Interviewer: Which surface of the target does this antibody Fv cover? The target is V-type ATP synthase subunit F from a Micrarchaeota archaeon.

Target sequence: MRIGVLGKKDFCIGFYVAGIPDVYIVDTNEEFNQKLKEMLSDDTMGVIFLDERFTIDRAVHKFYLNKSKAIIVYLNEIDQIKKELKDALGIEVLK

Starting design: VH: EVQLVQSGAEVKKPGASVKVSCKASGYTSDYDPAHWVRQAPGQGLEWMGRIYPLSGKTNYAQKFQGRVTMTRDTSISTAYMELSRLRSDDTAVYYCARGFLEYWGQGTLVTVSS VL: QSVLTQPPSVSEAPRQRVTISCSGSSSIIGKASIHWYQQLPGKAPKLLIYYNDEREAGVSDRFSGSKSGTSASLAISGLQSEDEADYYCAAWLLKEQVWVFGGGTKLTVL

Backbone model:
Amino acid sequence: MRIGVLGKKDFCIGFYVAGIPDVYIVDTNEEFNQKLKEMLSDDTMGVIFLDERFTIDRAVHKFYLNKSKAIIVYLNEIDQIKKELKDALGIEVLK
Amino acid sequence: EVQLVQSGAEVKKPGASVKVSCKASGYTSDYDPAHWVRQAPGQGLEWMGRIYPLSGKTNYAQKFQGRVTMTRDTSISTAYMELSRLRSDDTAVYYCARGFLEYWGQGTLVTVSS
Amino acid sequence: QSVLTQPPSVSEAPRQRVTISCSGSSSIIGKASIHWYQQLPGKAPKLLIYYNDEREAGVSDRFSGSKSGTSASLAISGLQSEDEADYYCAAWLLKEQVWVFGGGTKLTVL
Repeated sequence: MRIGVLGKKDFCIGFYVAGIPDVYIVDTNEEFNQKLKEMLSDDTMGVIFLDERFTIDRAVHKFYLNKSKAIIVYLNEIDQIKKELKDALGIEVLK
Repeated sequence: EVQLVQSGAEVKKPGASVKVSCKASGYTSDYDPAHWVRQAPGQGLEWMGRIYPLSGKTNYAQKFQGRVTMTRDTSISTAYMELSRLRSDDTAVYYCARGFLEYWGQGTLVTVSS
Repeated sequence: QSVLTQPPSVSEAPRQRVTISCSGSSSIIGKASIHWYQQLPGKAPKLLIYYNDEREAGVSDRFSGSKSGTSASLAISGLQSEDEADYYCAAWLLKEQVWVFGGGTKLTVL
């Protein structure tokens, strides 16, 4: 299971410096949504941290609603997601 | 309804170039990437590359690097694929597709013969 | 090299079930989700199954996908003559930033 990061450069660099190397830098909402589909097409992806400056398009919902796919999370939701991961799967997610 | 309408069939001689267009209409976002996939007669599908319309960024399959150029005109929702230095084994149907390959054009037959 | 492999053809009688396989290296099948396309004669490919087992809208529930280990499968039950087509598996290779397709499987309904 891998941790991915998707967002602008400054968002991604913070995770990279913290030791999470799977970062994907995008500049537009178009690029964001297409990269998200690509990352969700990797079955080893467990969690994807999303830059809150971007929104998920409705068309992307059909690519991530499968229960076996990665959990996508904005940082402002991280406490709730950490709780859900621990409760459901026993996974401790780093801050 | 998403529709991708491609330009008509082309007959070319070896050494020439061909430029195929793909116009999107309906719900398709002009911002979704446009892909090009070709299929030689009786053969399988071969991904050639893609272009992001807003930025103009491209990713080309290694096989076509140096011969393919993908461009777009966002004002008319149209993507283009140009293949240069054509040879007989470039004879194929060339498809455009959008997004994550959900939507496909009707295909454009390009015949390369002397 | 890292190519998705499909049988060139499969055949089965009407109303029966057929399975089309898609195999590759563990670095591809073990990581990448597999998507399936149907190409009717003379037509463009049409998305059937995405993300291993999700059926596209409007696709009959006679079509199903699965992935296990180093192999993915498309299953078609209740075979009809309209199912005669070429079927392709596909994957997006995240690191390499490319789409790859299997060689295709021609389905004949006897």

Designer: Mostly a charged helix and the loop after it. The heavy chain, HC, covers target Glu30, Glu31 and Gln34. The light chain, LC, covers Ser41 and Asp43 and reaches Phe63 on another helix. They meet over Lys37 and Glu38. Numbering is sequential along each chain. Nothing here is measured: structures and outcomes alike are predictions.

Interviewer: Would HC Arg50Tyr hurt how this binder sticks to the target?

Designer: No, it should help, and it becomes the current lead. The arginine, in CDR-H2, forms a salt bridge with target Glu38 but sits near the like charge of Lys35. Tyrosine only grazes Gln34 and Glu38. Elsewhere, HC Ser55 gains a hydrogen bond to target Glu30, and HC Glu102 pairs with Lys62. Relieving the repulsion may be worth more than the lost bridge.

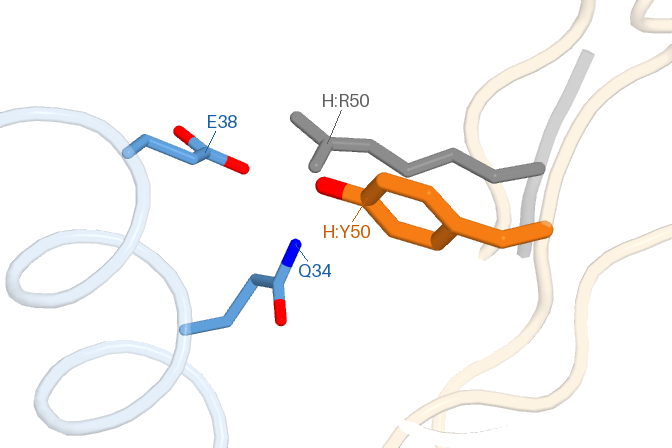
HC Arg50Tyr near target Gln34 and Glu38, with the old side chain gray, the new one orange and target residues blue. In every panel, a dashed line is a polar contact in that particular model; the discussion ignores those that don't recur across predictions.

Interviewer: Does HC Asp30Ile make a better or a worse binder?

Designer: Neither; it's predicted to stay comparable, so the lead stands. Both side chains at this CDR-H1 position only brush target Glu30, which probably explains why trading a charge for a hydrocarbon matters so little.

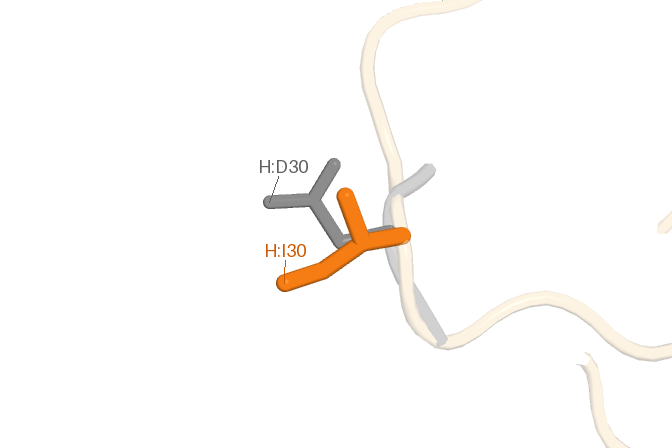
HC Asp30Ile, with no target residue close enough to draw.

Interviewer: Would HC Tyr31Asp/LC Ser33Pro help or hurt the interaction?

Designer: Hurt, badly, with no reliable binding pose predicted. HC Tyr31 rests against target Asn29, Glu30 and Asp57, an uninviting place for another acid. LC Ser33, in CDR-L1, hydrogen-bonds backbone to backbone with target Ser41 and also bonds to Asp43. Proline has neither a hydroxyl nor a backbone NH. Either change could be responsible.

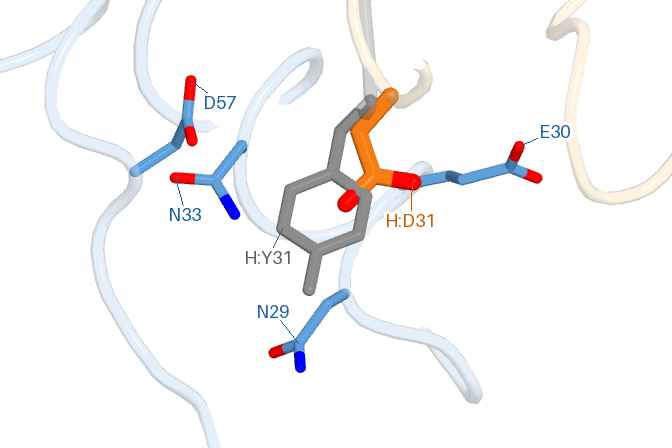
HC Tyr31Asp laid onto the earlier pose, near target Asn29, Glu30 and Asp57.

Interviewer: Does binding rise after HC Pro53Phe/HC Leu54Asp/LC Ser33Asp?

Designer: No, predicted binding falls steeply, and the model can't place the antibody with confidence. In the lead, HC Pro53 skims target Glu30, while HC Leu54 lies against it and bonds to it through the backbone. The new aspartates would face target Glu30 and Asp43, so repulsion is plausible, but this round can't separate the changes.

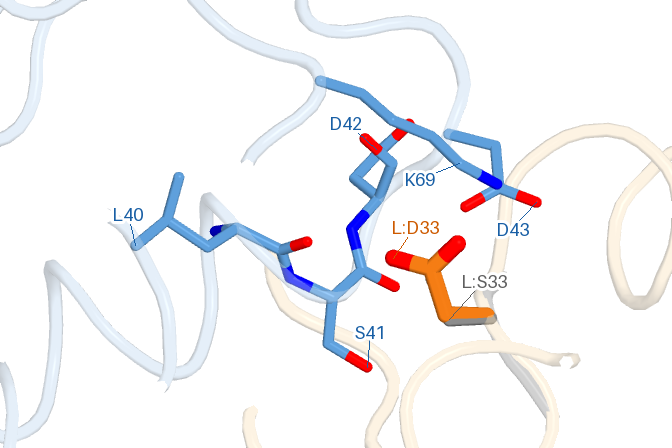
LC Ser33Asp overlaid on the earlier pose, near target Ser41, Asp42 and Asp43.

Interviewer: Would HC Tyr50Glu/LC Ser33Thr/LC Leu94Ile weaken the binder's hold?

Designer: Yes, it's predicted to hurt greatly, leaving no dependable pose. HC Glu50 would bring an acid near target Glu38. LC Leu94, in CDR-L3, nestles against target Tyr24, Glu38, Met39 and Asp42. Both LC changes look mild, but they add a branch next to the backbone, which snug sites may not accept. The blame remains unassigned.

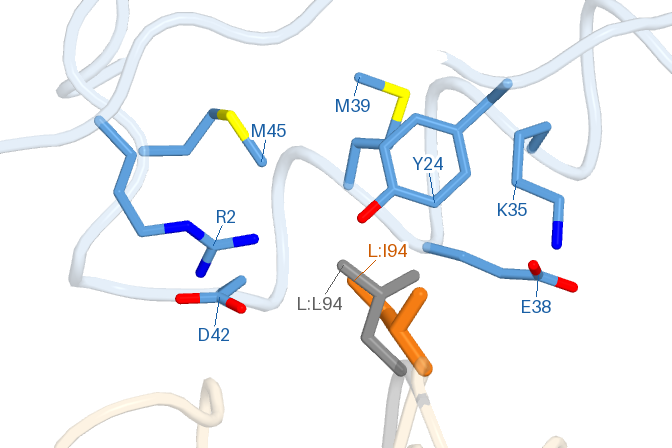
LC Leu94Ile placed on the earlier pose, among target Tyr24, Glu38, Met39 and Asp42.

Interviewer: Is the binder better or worse with HC Leu54Asp alone?

Designer: Neither; the prediction is about level, and the lead stays. Aspartate gives up leucine's contacts with target Glu30 and hydrogen-bonds to Thr28, at the price of sitting near Glu30's charge. HC Gly99 gains a backbone bond to target Gln34, while HC Asp32 loses its salt bridge to Lys37, and HC Tyr52 and Ser55 lose contacts with Glu30. Gains and losses seem to cancel.

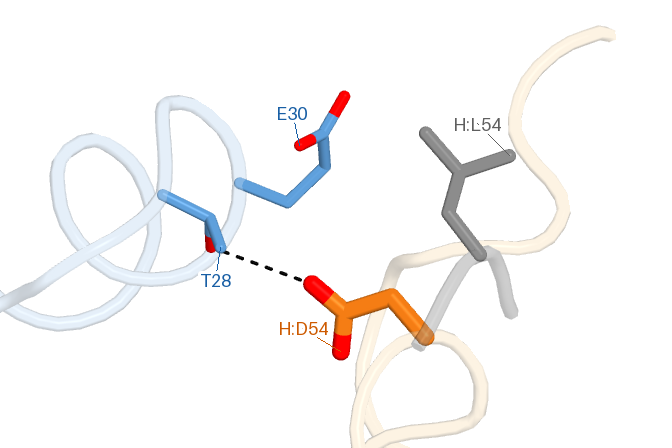
HC Leu54Asp beside target Thr28 and Glu30.

Interviewer: Would LC Ser33Glu help or hurt?

Designer: Hurt, severely, according to the prediction, and no trustworthy pose remains. Here the position is tested by itself. Serine fits against target Ser41 and bonds to Asp43, whereas glutamate is longer and shares Asp43's charge. I infer that the site suits a small, neutral hydrogen-bond donor.

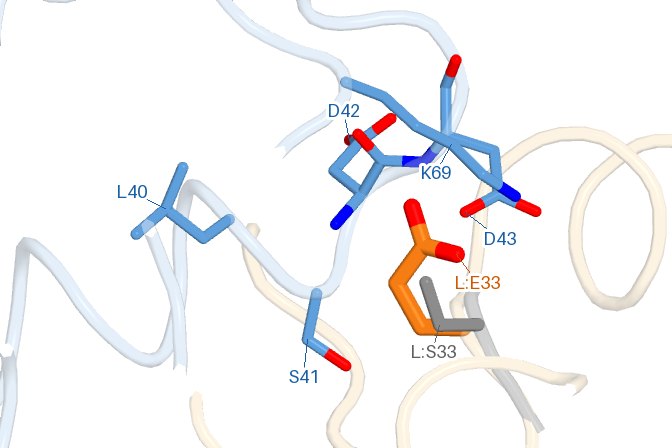
LC Ser33Glu superimposed on the earlier pose, near target Ser41, Asp42 and Asp43.

Interviewer: Does binding go up with HC Tyr50Lys/HC Tyr52Leu?

Designer: No, it's expected to drop sharply, and the pose becomes uncertain. HC Tyr52 lies across target Glu30, Glu31 and Gln34, and leucine can't supply the same flat face. Lysine also returns a positive charge to HC position 50, near target Lys35. Either or both could matter.

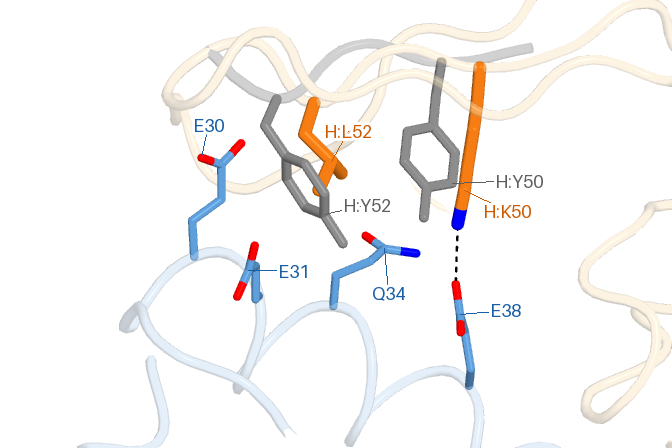
HC Tyr52Leu and HC Tyr50Lys with target Glu30, Glu31, Gln34 and Glu38.

Interviewer: Would LC Asn52Asp/LC Glu56Trp hurt binding?

Designer: Yes, heavily, in the prediction; no convincing complex emerges. Both are in CDR-L2. LC Asn52 hydrogen-bonds to target Asp43, and aspartate would replace that donor with a repelling charge. Tryptophan can't keep LC Glu56's salt bridge to target Lys62. Their separate costs are unknown.

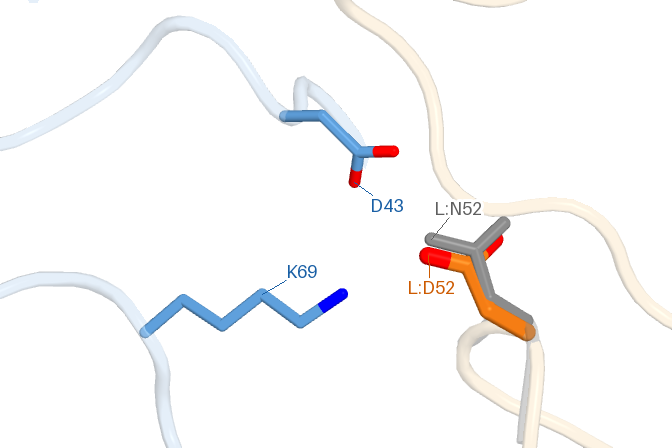
LC Asn52Asp laid onto the earlier pose, near target Asp43 and Lys69.

Interviewer: Does HC Phe100Arg/LC Tyr51His/LC Leu94Ile give a better or a worse binder?

Designer: A far worse predicted binder, with no settled pose. HC Phe100, in CDR-H3, presses on target Lys37, Glu38, Ser41 and Phe63. LC Tyr51 bonds to the backbone of Lys37 and contacts Leu40, Ser41 and Phe63. Arginine would put like charge near Lys37, histidine has less reach, and isoleucine reshapes the contact with Tyr24 and Met39. Disturbing so much central packing together probably explains it.

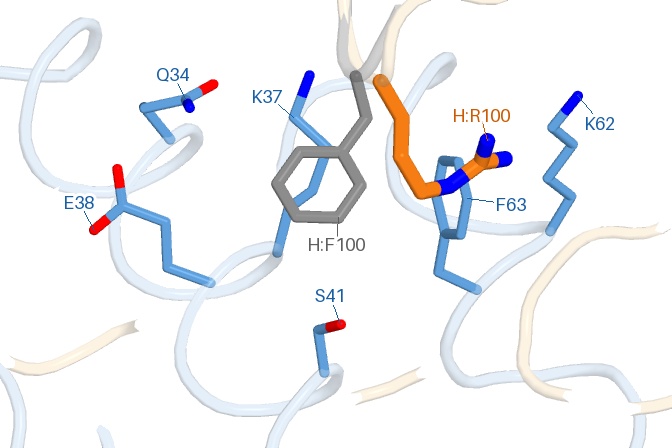
HC Phe100Arg overlaid on the earlier pose, near target Lys37, Glu38, Ser41 and Phe63.

Interviewer: Would HC Asp30Thr/HC Tyr31Phe/HC Pro53Phe help or hurt?

Designer: Help, by the prediction, and this becomes the current lead. HC Thr30 hydrogen-bonds to target Asp57, where the aspartate only brushed Glu30. HC Phe31 keeps tyrosine's contact with Glu30, though not with Asn29 or Asp57. HC Phe53 makes a backbone bond to Glu30 that proline didn't, perhaps because it has a free NH. HC Ser55 switches its bonding from target Glu30 to Glu31, HC Leu54 reaches Thr28, and HC Asp32 loses its bridge to Lys37. The credit belongs to the set.

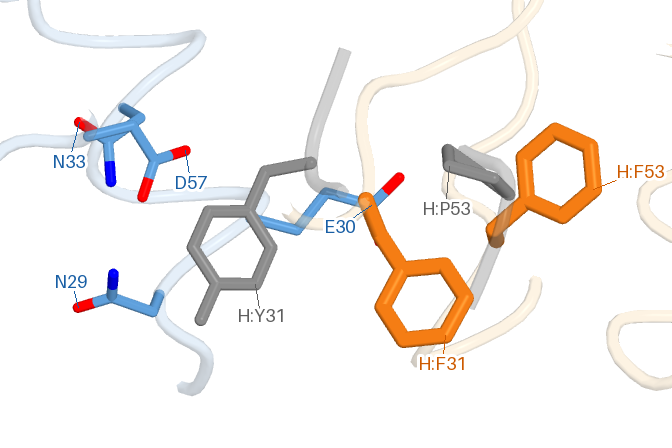
HC Tyr31Phe and HC Pro53Phe near target Asn29, Glu30 and Asp57.

Interviewer: Does binding rise after LC Asn52Arg?

Designer: No, it's predicted to fall, so the change is dropped. Arginine turns the hydrogen bond with target Asp43 into a salt bridge, which looks attractive. But LC Tyr51 shifts from target Phe63 to Tyr64, and HC Leu54 leaves Thr28. The contacts don't clearly explain the loss; the longer side chain may displace its neighbours.

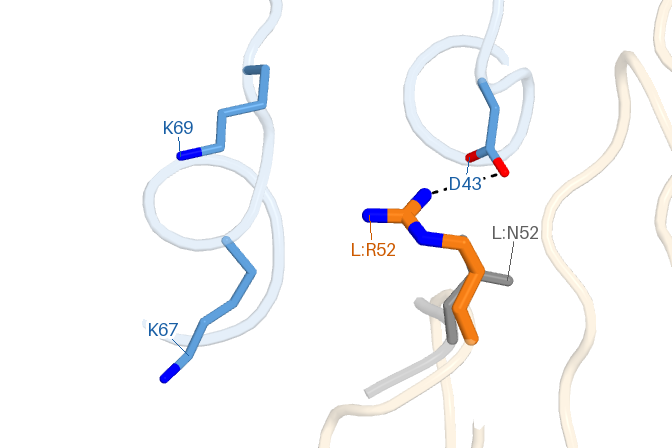
LC Asn52Arg near target Asp43, Lys67 and Lys69.

Interviewer: Would HC Phe31Val/HC Leu54Arg hurt how it sticks?

Designer: Yes, it's predicted to hurt. Valine scarcely reaches target Glu30, where the ring rested. Arginine keeps leucine's contacts with Glu30 but loses Thr28 and forms no salt bridge. The bonds from HC Ser55 to target Glu31 and HC Gly99 to Gln34 go too, though Ser55 regains a backbone bond to Glu30. Thinner packing is a possible cause.

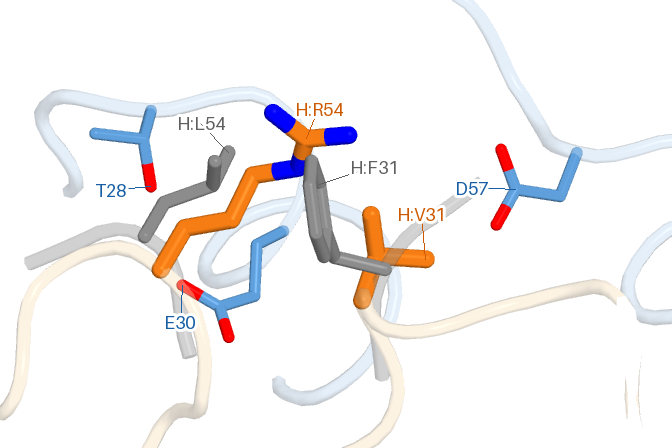
HC Leu54Arg and HC Phe31Val near target Thr28, Glu30 and Asp57.

Interviewer: Better or worse with HC Ser55Arg/LC Ser33Gly?

Designer: Much worse, as modelled, and without a credible pose. HC Ser55 bonds to target Glu31; arginine complements that charge but needs far more room. Glycine strips LC position 33 of its hydroxyl beside target Ser41 and Asp43 and loosens the backbone. Neither change is isolated.

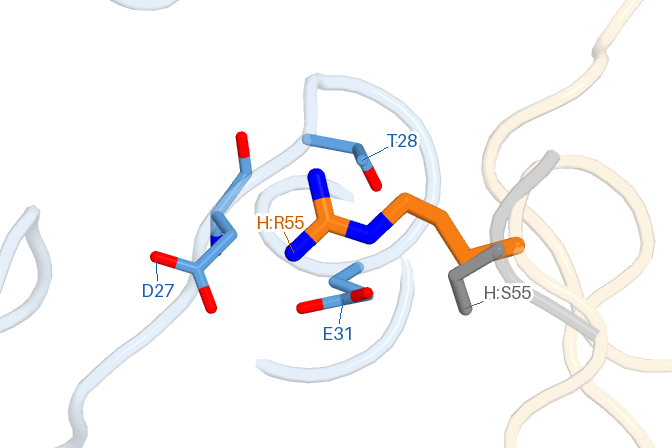
HC Ser55Arg placed on the earlier pose, near target Asp27, Thr28 and Glu31.

Interviewer: Would HC Pro33Thr/HC Leu54Asp help or hurt the interaction?

Designer: It's expected to help, and it becomes the current lead. Threonine keeps proline's packing on target Gln34 and adds backbone and side-chain hydrogen bonds to Glu30. HC Asp54 retains leucine's contacts and bonds to target Thr28, despite the like charges of Glu30 and Glu31. LC Tyr50 gains a bond to the backbone of target Phe63, while HC Phe31 leaves Glu30. Leu54Asp alone was neutral on an earlier lead, which points toward the threonine, but the background has changed and threonine isn't tested alone.

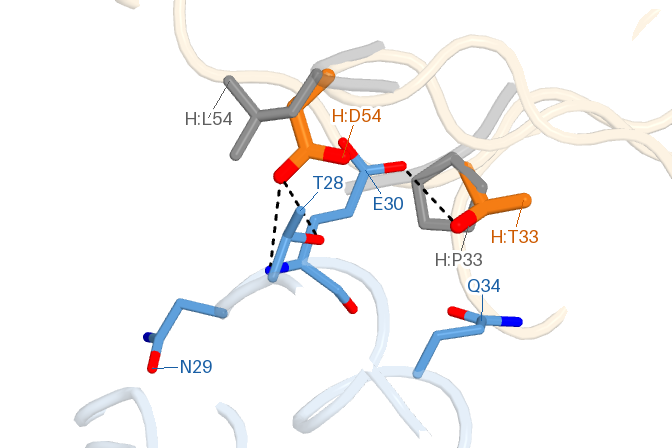
HC Leu54Asp and HC Pro33Thr with target Thr28, Asn29, Glu30 and Gln34.

Interviewer: Does binding increase with HC Tyr52Arg?

Designer: No, predicted binding plunges. Arginine abandons the ring's packing on target Glu30, Glu31 and Gln34 for a salt bridge with Glu38, close to the like charge of Lys35. HC Thr33 also loses its hold on Glu30 and Gln34. The ring seems to seat this part of the antibody against the helix.

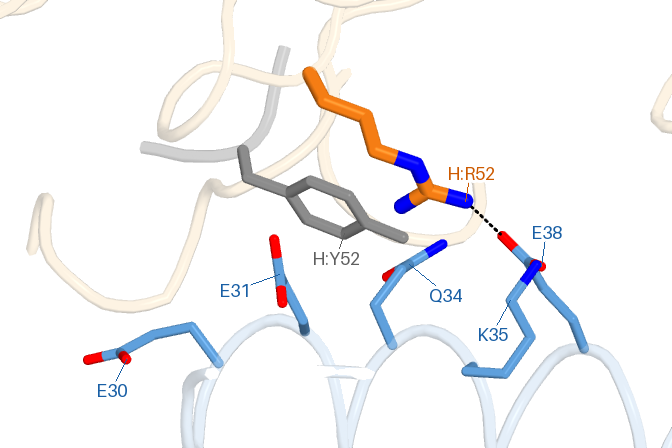
HC Tyr52Arg with target Glu30, Glu31, Gln34, Lys35 and Glu38.

Interviewer: Would HC Thr33His/LC Ser33Tyr hurt binding?

Designer: Yes, the predicted damage is large, and no pose can be trusted. Both changes put rings where small hydroxyl side chains bond closely, HC Thr33 to target Glu30 and LC Ser33 to Ser41 and Asp43. Crowding at either site could explain it.

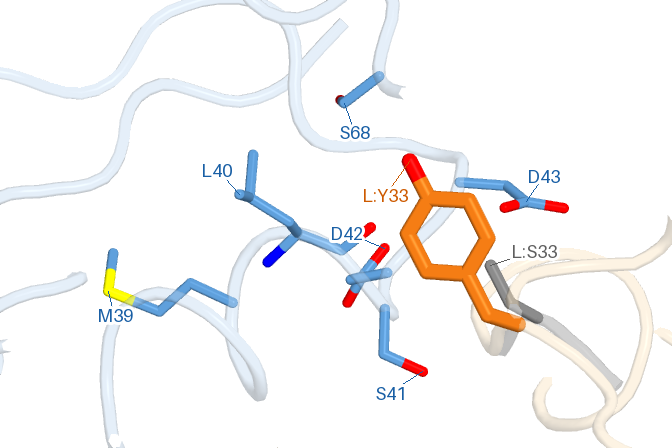
LC Ser33Tyr superimposed on the earlier pose, near target Leu40, Ser41, Asp42 and Asp43.

Interviewer: Which design comes out best overall?

Designer: The one carrying HC Asp30Thr/Tyr31Phe/Pro33Thr/Arg50Tyr/Pro53Phe/Leu54Asp, with the LC unchanged. Its predicted binding is far better than the start's, and its modelled interface is confident.

Final design: VH: EVQLVQSGAEVKKPGASVKVSCKASGYTSTFDTAHWVRQAPGQGLEWMGYIYFDSGKTNYAQKFQGRVTMTRDTSISTAYMELSRLRSDDTAVYYCARGFLEYWGQGTLVTVSS VL: QSVLTQPPSVSEAPRQRVTISCSGSSSIIGKASIHWYQQLPGKAPKLLIYYNDEREAGVSDRFSGSKSGTSASLAISGLQSEDEADYYCAAWLLKEQVWVFGGGTKLTVL

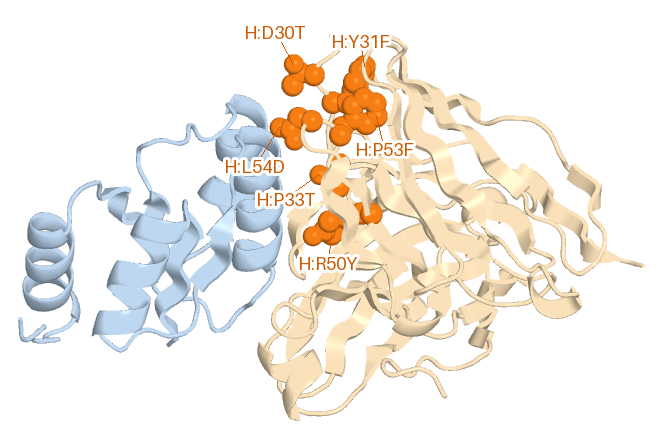
The final complex, with the target pale blue, the binder pale orange and side chains that differ from the start as orange spheres.

Interviewer: So what does this target want from a binder?

Designer: Around target Thr28, Glu30, Glu31 and Gln34, the predictions favor the flat ring of HC Tyr52 amid hydrogen bonds from HC Thr33, Asp54, Ser55 and the Phe53 backbone. HC Lys57 pairs with target Asp27 and Glu31. Between target Lys35 and Glu38 they favor neutral HC Tyr50, which ends up bonding to Lys35.

Further along, the favored designs keep HC Phe100, LC Tyr51 and LC Leu94 packed against the helix, though none is tested alone. At target Ser41 and Asp43, they keep the small, neutral LC Ser33 and Asn52. Every variant replacing that serine fares far worse, although only glutamate is tried by itself.

The predictions argue against acids facing target Asp43, against losing the central rings, and against adding arginine simply because the surface is acidic. Here, a new salt bridge doesn't appear to make up for a poorer fit.